# Reading a minibinder interface on a pentapeptide repeat protein

A phenylalanine on a target helix marked this site, its ring accompanied by a tryptophan, a histidine and loops of mixed nonpolar and charged residues. The target was a pentapeptide repeat-containing protein from Mycobacteriales, and the binder a helical miniprotein of 66 residues. All structures and effects on binding described here were computed, and none was measured in a laboratory.

Target sequence: MVFTECDFSGVDFSESEHIGSAFRNCTFRRTSLWHSTFRHCTFLGSSFTECRMRPITLVEVDFTLAALGGADLRKVDLTGCRFREANLVNADLREAVLAGADLSGARITQARLEGSDLRGARVDASLWTTAQLRGAKVDVSQALAFAAAHALDISGV

Starting binder: SRDEVEELAQQFMDLVEEAKEKGPSPETRREIQKLLQSLIKLLKSGSEEDIENFRKSLEKLVKKIQ

Here is the predicted structure of the unmutated complex.
Amino acid sequence: MVFTECDFSGVDFSESEHIGSAFRNCTFRRTSLWHSTFRHCTFLGSSFTECRMRPITLVEVDFTLAALGGADLRKVDLTGCRFREANLVNADLREAVLAGADLSGARITQARLEGSDLRGARVDASLWTTAQLRGAKVDVSQALAFAAAHALDISGV
Amino acid sequence: SRDEVEELAQQFMDLVEEAKEKGPSPETRREIQKLLQSLIKLLKSGSEEDIENFRKSLEKLVKKIQ
């Protein structure tokens, strides 16, 4: 199913299941996604404001260019999801699983990532200096990128 | 083990964040740099000796910074 420039403000998607659907440039304002499932879906360019998004099941979902500023995504499994050029400013991602996720070009200023799992995620160098990362799980190459972003000398690598 | 090294990498990042919050002295910055070199060494060798040396150095610096 393909939705383009649709306004879903106030809509109740609770407990719904979506497979292979596209929500392109759609508006989700005060929309309930509680206990919903999205598999192989895209929210390209869509905006989310004051949505109920937990708990949610997201399997290989594309949020490219999505506006998720301030979204509450704590403890959500976002494994392998794409957030290319997404707006995640002030998003709450504490304890989220972002393993293998693609955050290239994402705006993550003041995003909360404490306790999250970032191993294998693609991130820009700015994440290491602009996000809150206490307790985040990282792989080795990410720890080195973190060190370099904080002006530490990694020239032995 | 990979899990062990990744846990130490996480602890290293937490240390750097805490030091940044407290405004690290030039001495503390140099100690963090030495700790990073120890991390790089263990990544190249993978030896249990280098892991243990890094762990001990990390623990010592964590206590110093608190």

Every residue numbered above 100 belonged to the target, and the rest to the binder. The binder's helix 1 set Met13, Val16 and Glu17 against that phenylalanine, Phe146, while helix 2 ran along target Leu144 and the loop from Leu152 onward. Each mutant was made from, and compared with, the best design so far, called the reference.

## Helix 1 and the surface around Phe146

In a word, the prediction for Glu17 to Leu was better. Glutamate at this helix 1 position had touched only target Phe146, whereas leucine also reached Leu133 and Arg134. Nearby, Met13 exchanged Trp128 for Ala136. A nonpolar side chain probably suited this largely hydrocarbon surface better than a carboxylate did. The mutant became the reference.

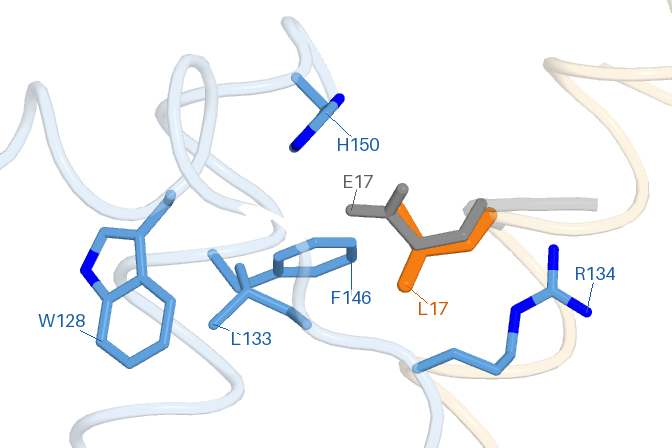
Glu17 to Leu beside target Leu133, Arg134 and Phe146, with the old side chain gray, the new one orange and target residues blue. Only one of the repeated predictions is pictured each time, with dashes for its possible hydrogen bonds; some don't hold up in repeat predictions, and the text doesn't count them.

With Ala9 to Glu, Met13 to Gly and Leu43 to Phe, the binder was predicted to bind far less strongly. It could not be placed reliably, so its new contacts were unknown. Glycine removed a side chain that had lain against target Leu133, Ala136, Val138 and Phe146, a plausible cost, though the added charge at 9 or bulk at 43 may also have mattered.

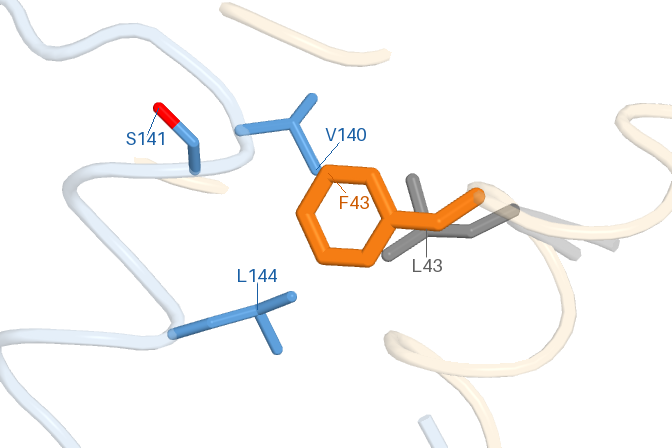
Leu43 to Phe near target Val140 and Leu144, with the mutant laid onto the earlier design's pose.

Glu6 to Phe, Ile40 to Pro and Leu43 to Phe, set against the reference, came out far worse in the prediction. Position 6 lost its salt bridge to target Arg119, and position 40 left Ile154 and Val157 for Leu144. Phe43 kept Val140, but the binder shifted and Gln33 parted from Asp153. Proline, which lacks a backbone hydrogen-bond donor, may have disturbed helix 2.

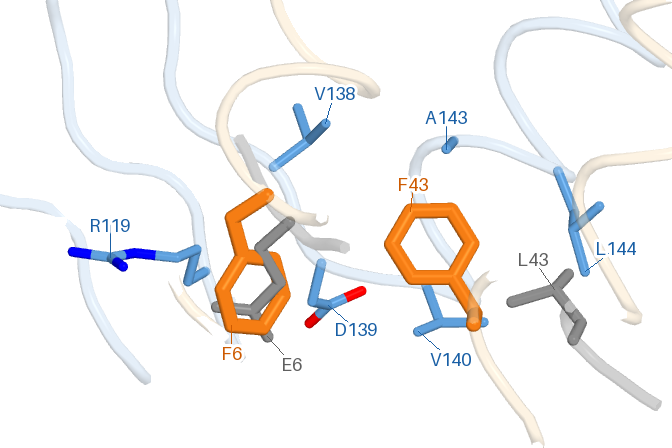
Glu6 to Phe and Leu43 to Phe, with target Arg119, Asp139, Val140 and Leu144.

The computed verdict on Gln10 to Ile, Met13 to Ile and Lys44 to His was far worse. Hydrogen bonds to the target backbone disappeared, from position 10 to Gly135 and from position 44 to Gly156. Ile13 kept Val138 and Phe146 and found Ala143, but missed Leu133 and Ala136. A looser hold on the target's loops was a likely cause.

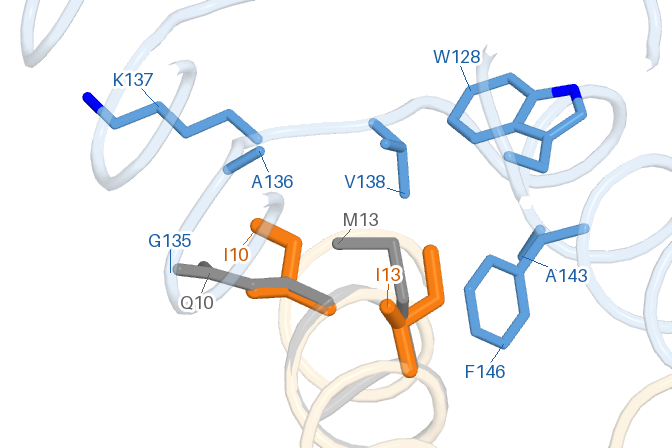
Met13 to Ile and Gln10 to Ile, with target Gly135, Lys137, Val138 and Phe146.

## Helix 2 and the flanking loops

Given Leu17 to Gly, Glu18 to Asp and Leu36 to Lys, the binder was expected to bind much more weakly. Asp18 preserved a salt bridge to target Arg134, but Gly17 only grazed Phe146. On helix 2, Lys36 gave up leucine's contacts with Ala147, Leu152 and Ile154. Losing nonpolar contact on both helices probably accounted for the decline.

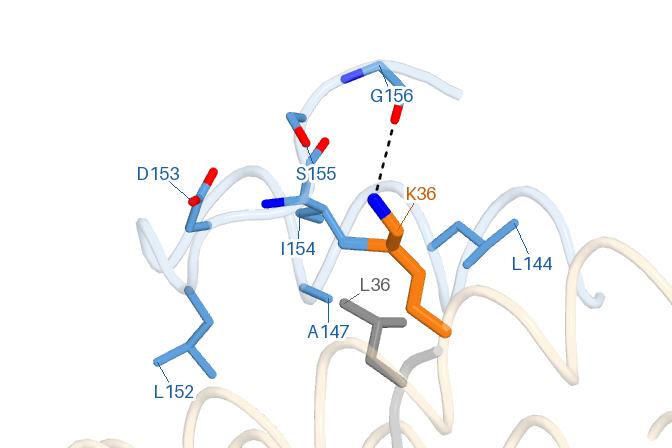
Leu36 to Lys among target Leu144, Ala147, Leu152 and Ile154.

Relative to the reference, Asp14 to Glu, Lys20 to Tyr and Ile40 to Ser were modelled as worse. Glu14 reproduced aspartate's contacts, which suggested that the cost lay elsewhere. Tyr20 lost lysine's hydrogen bond to target His150, and the small Ser40 found no lasting partner in place of Ile154 and Val157.

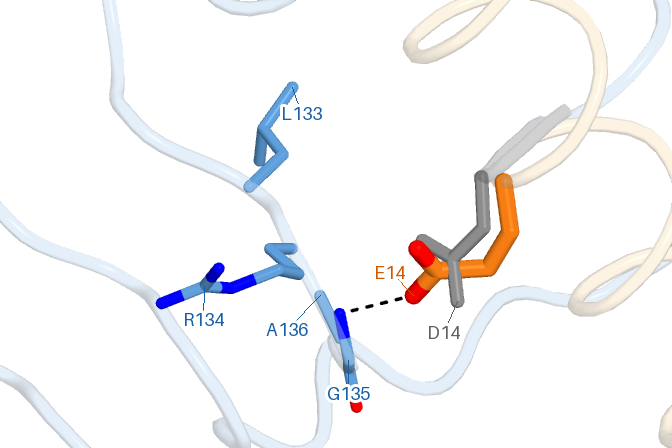
Asp14 to Glu beside target Arg134 and Gly135.

Summed up briefly, the prediction for Gln10 to Asn, Phe12 to Ile and Lys44 to Phe was far worse. The shorter amide at 10 bonded to the target backbone at Val138 instead of Gly135, and neither Ile12 nor Phe44 held a steady contact. Gln33 also lost its bond to the Asp153 backbone, so the disturbance seemed to span both helices.

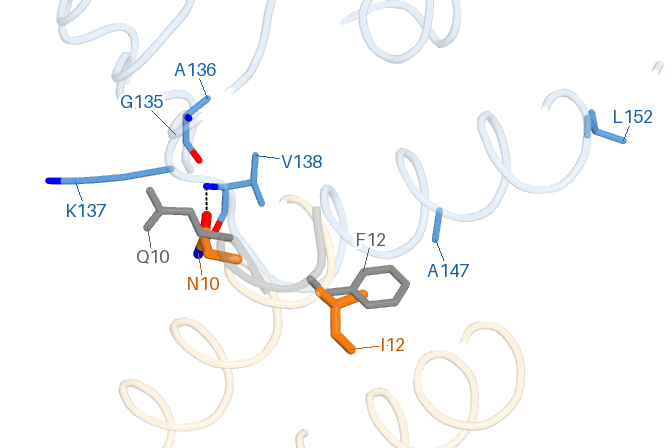
Gln10 to Asn and Phe12 to Ile, with target Gly135, Val138, Ala147 and Leu152.

A binder carrying Glu6 to Phe, Met13 to Leu and Leu36 to Phe was predicted to bind far less strongly. No dependable arrangement of the complex emerged, so contacts could not explain the result. The mutations removed the charge that had paired with target Arg119 and reshaped nonpolar side chains on both helices.

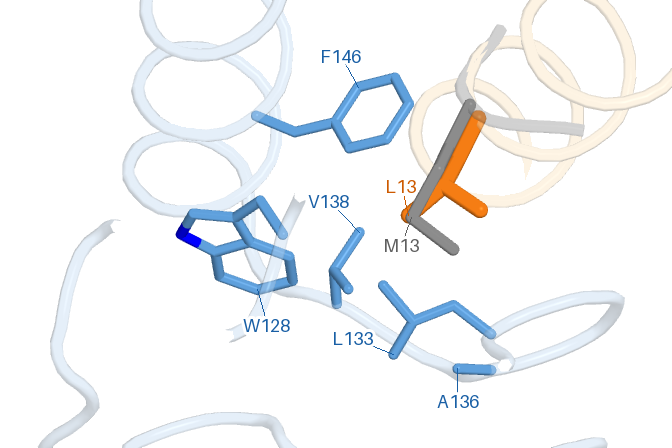
Met13 to Leu, with target Trp128, Leu133, Val138 and Phe146.

For Leu17 to Trp, Ile32 to Trp and Leu36 to Asn, the computed comparison with the reference read far worse. Trp17 retained target Arg134 and Phe146 but lost Leu133, while Trp32 and Asn36 both left Leu152. The binder moved, and Gln10 let go of Gly135. The large rings may have fitted poorly, and asparagine offered little to a nonpolar patch.

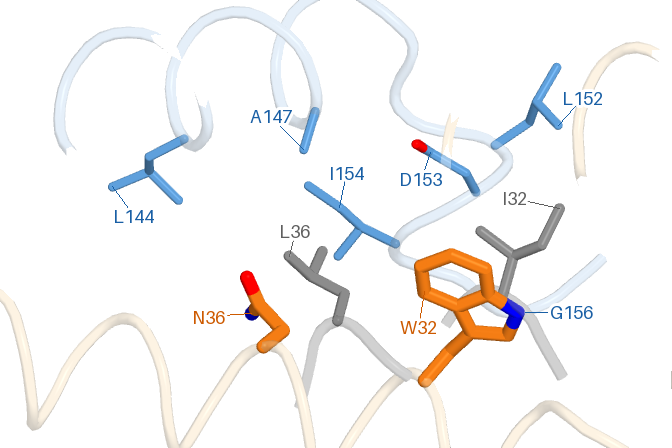
Leu36 to Asn and Ile32 to Trp, with target Leu144, Leu152 and Ile154.

## From Trp128 across to Asp153

One word covered the prediction for Met13 to Phe, Asp14 to Asn and Ile40 to Lys: better. Phe13 lay against target Trp128, Val138 and Phe146, a ring among rings. Lys40 traded nonpolar contacts for a salt bridge to Asp153 and a hydrogen bond to Ser155. Asn14 had no stable partner, Glu6 lost Arg119, and Gln10 moved its backbone bonding from Gly135 to Ala136 and Val138. Either the aromatic packing or the new charge pair could have outweighed the losses, but neither was tested alone. All three mutations entered the reference.

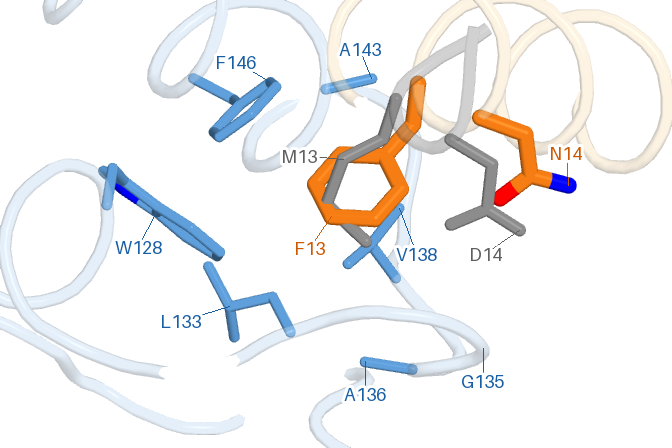
Met13 to Phe and Asp14 to Asn, with target Trp128, Gly135, Val138 and Phe146.

After Leu17 to Tyr, Glu21 to Leu and Lys40 to Arg, the binder was expected to bind less strongly. Tyr17 added contact with target Leu133, but Leu21 could not keep the salt bridge to Arg134, although Glu18 formed one. Arg40 lost Asp153 and Ser155 despite retaining a positive charge, suggesting that side-chain geometry mattered there too.

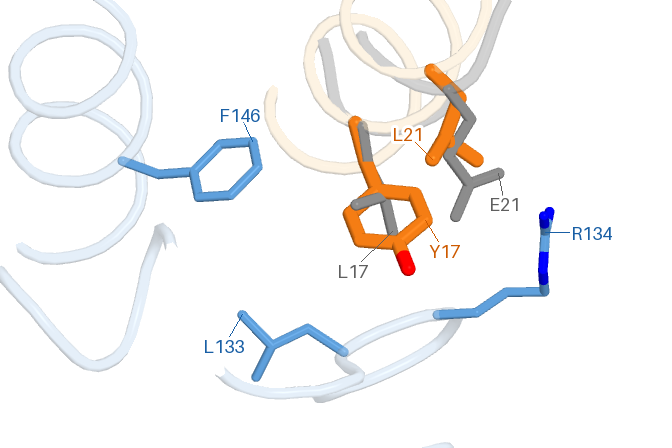
Leu17 to Tyr and Glu21 to Leu, with target Leu133, Arg134 and Phe146.

Leu36 to Ala, weighed against the reference, was computed to be about equivalent and was not kept. Leucine had rested on target Ala147 and Asp153, whereas alanine only brushed the surface. Helix 1 may have compensated, since Phe13 gained Ala143, Val16 gained Ala147 and Leu17 regained Leu133.

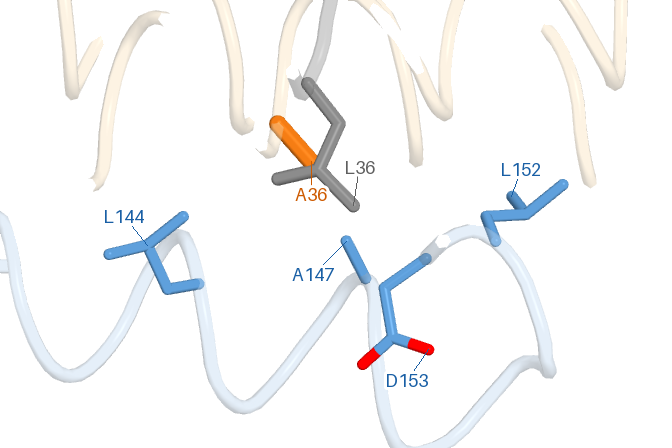
Leu36 to Ala near target Leu144, Ala147, Leu152 and Asp153.

## The rim at Val140, His150 and Ser155

The short verdict on Glu6 to Phe, Val16 to Gly and Lys20 to Arg was neutral, as modelled. Phe6 settled against target Val140, and Arg20 hydrogen-bonded to His150 and the Trp128 backbone. Gly16, however, surrendered most of valine's contact with Phe146. Gains and losses apparently balanced, and the reference stood.

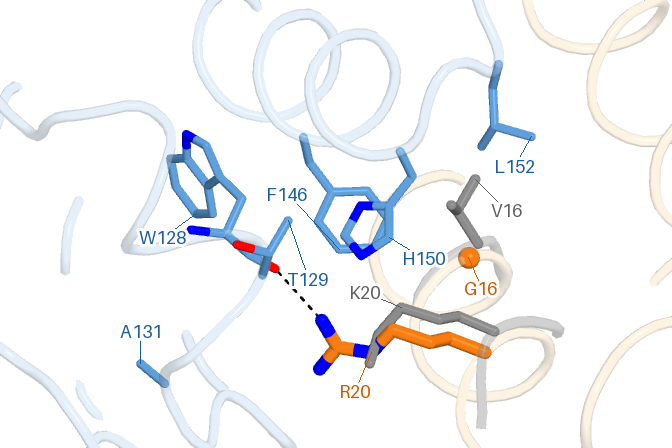
Lys20 to Arg and Val16 to Gly, with target Trp128, Phe146 and His150.

With Val5 to Ala, Ala9 to Met and Gln33 to Glu, binding was predicted to be much weaker. Met9 reached target Ala143 as well as Val140, but Ala5 lost a faint contact with Val140, and Glu33 left Leu152 and Ile154. Repulsion between Glu33 and Asp153 was one possible cause, and crowding at position 9 another.

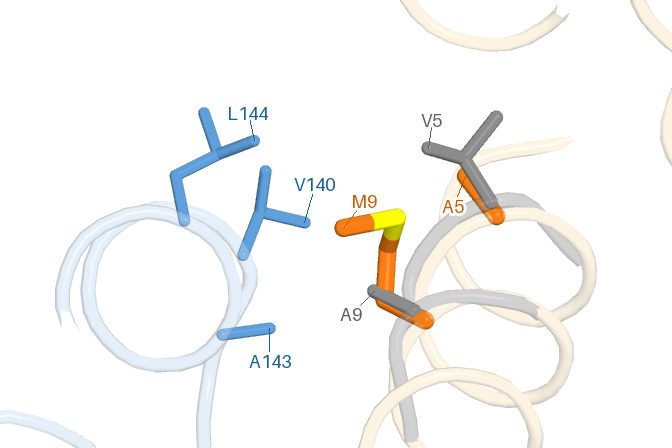
Ala9 to Met and Val5 to Ala, with target Val140, Ala143 and Leu144.

Gln37 to Lys versus the reference gave a roughly equivalent prediction. Glutamine at this helix 2 position had only skimmed target Asp153 and Ser155, and lysine made no persistent contact, so little seemed to be at stake. The mutation was not carried forward.

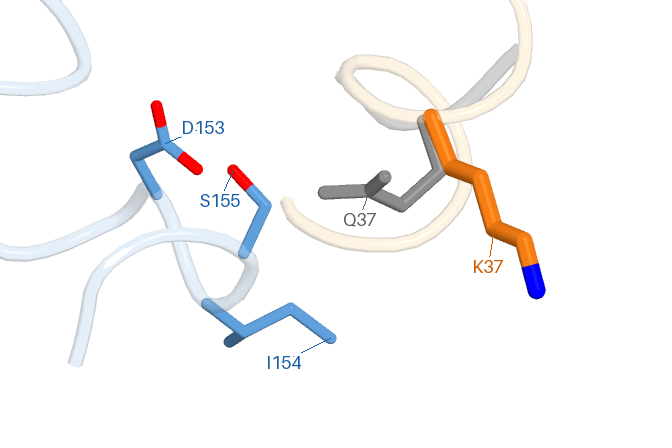
Gln37 to Lys near target Asp153, Ile154 and Ser155.

Put in a word, the computed outcome of Ala9 to Gly, Lys20 to Val and Phe54 to Tyr was better. Gly9 retained only a light touch on target Val140, Val20 still met His150, and position 54 on helix 3 stayed clear of the target. Elsewhere, Glu6 gained a hydrogen bond to the Val140 backbone, Phe13 reached Ala143, and Val16 met Ala147 as Leu36 left it. Smaller side chains may have let helix 1 sit closer, though no single mutation could be credited. All three were kept.

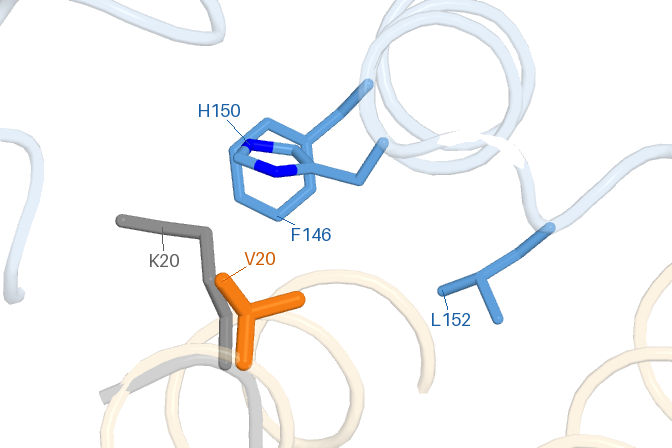
Lys20 to Val beside target Phe146, His150 and Leu152.

## The interface as a whole

That mutant was the best design overall, predicted to be far better than the start. It carried Ala9 to Gly, Met13 to Phe, Asp14 to Asn, Glu17 to Leu, Lys20 to Val, Ile40 to Lys and Phe54 to Tyr.

Final binder: SRDEVEELGQQFFNLVLEAVEKGPSPETRREIQKLLQSLKKLLKSGSEEDIENYRKSLEKLVKKIQ

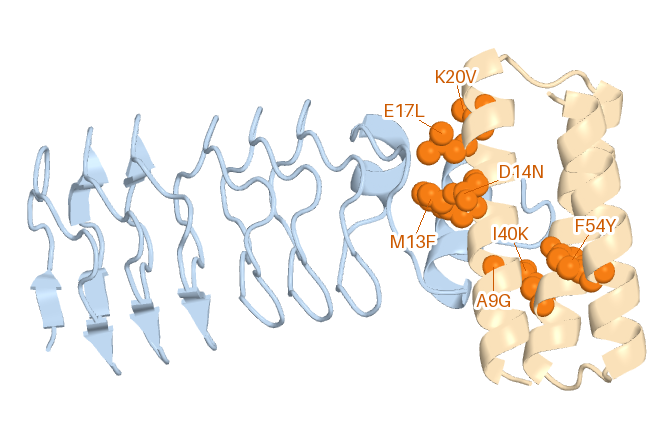
The whole final complex, with the target pale blue, the binder pale orange and side chains that differ from the start as orange spheres.

The predictions favored a nonpolar face on helix 1 over target Phe146, built from Phe13, Val16 and Leu17. Only the leucine was isolated as an improvement. Around this core they favored a small residue at 9, glutamine at 10 to bond with the target's loop backbone, and lysine at 40 opposite Asp153. On helix 2, Ile32 and Gln33 covered target Leu152, while Leu39 and Leu43 covered Val140.

The predictions tolerated alanine at 36 and lysine at 37. The warnings were less certain because all came from combined mutations: glycine, isoleucine or leucine at 13, glycine or large rings at 17, long side chains at 9, replacement of Gln10 or Lys44, an acid at 33, and proline within helix 2.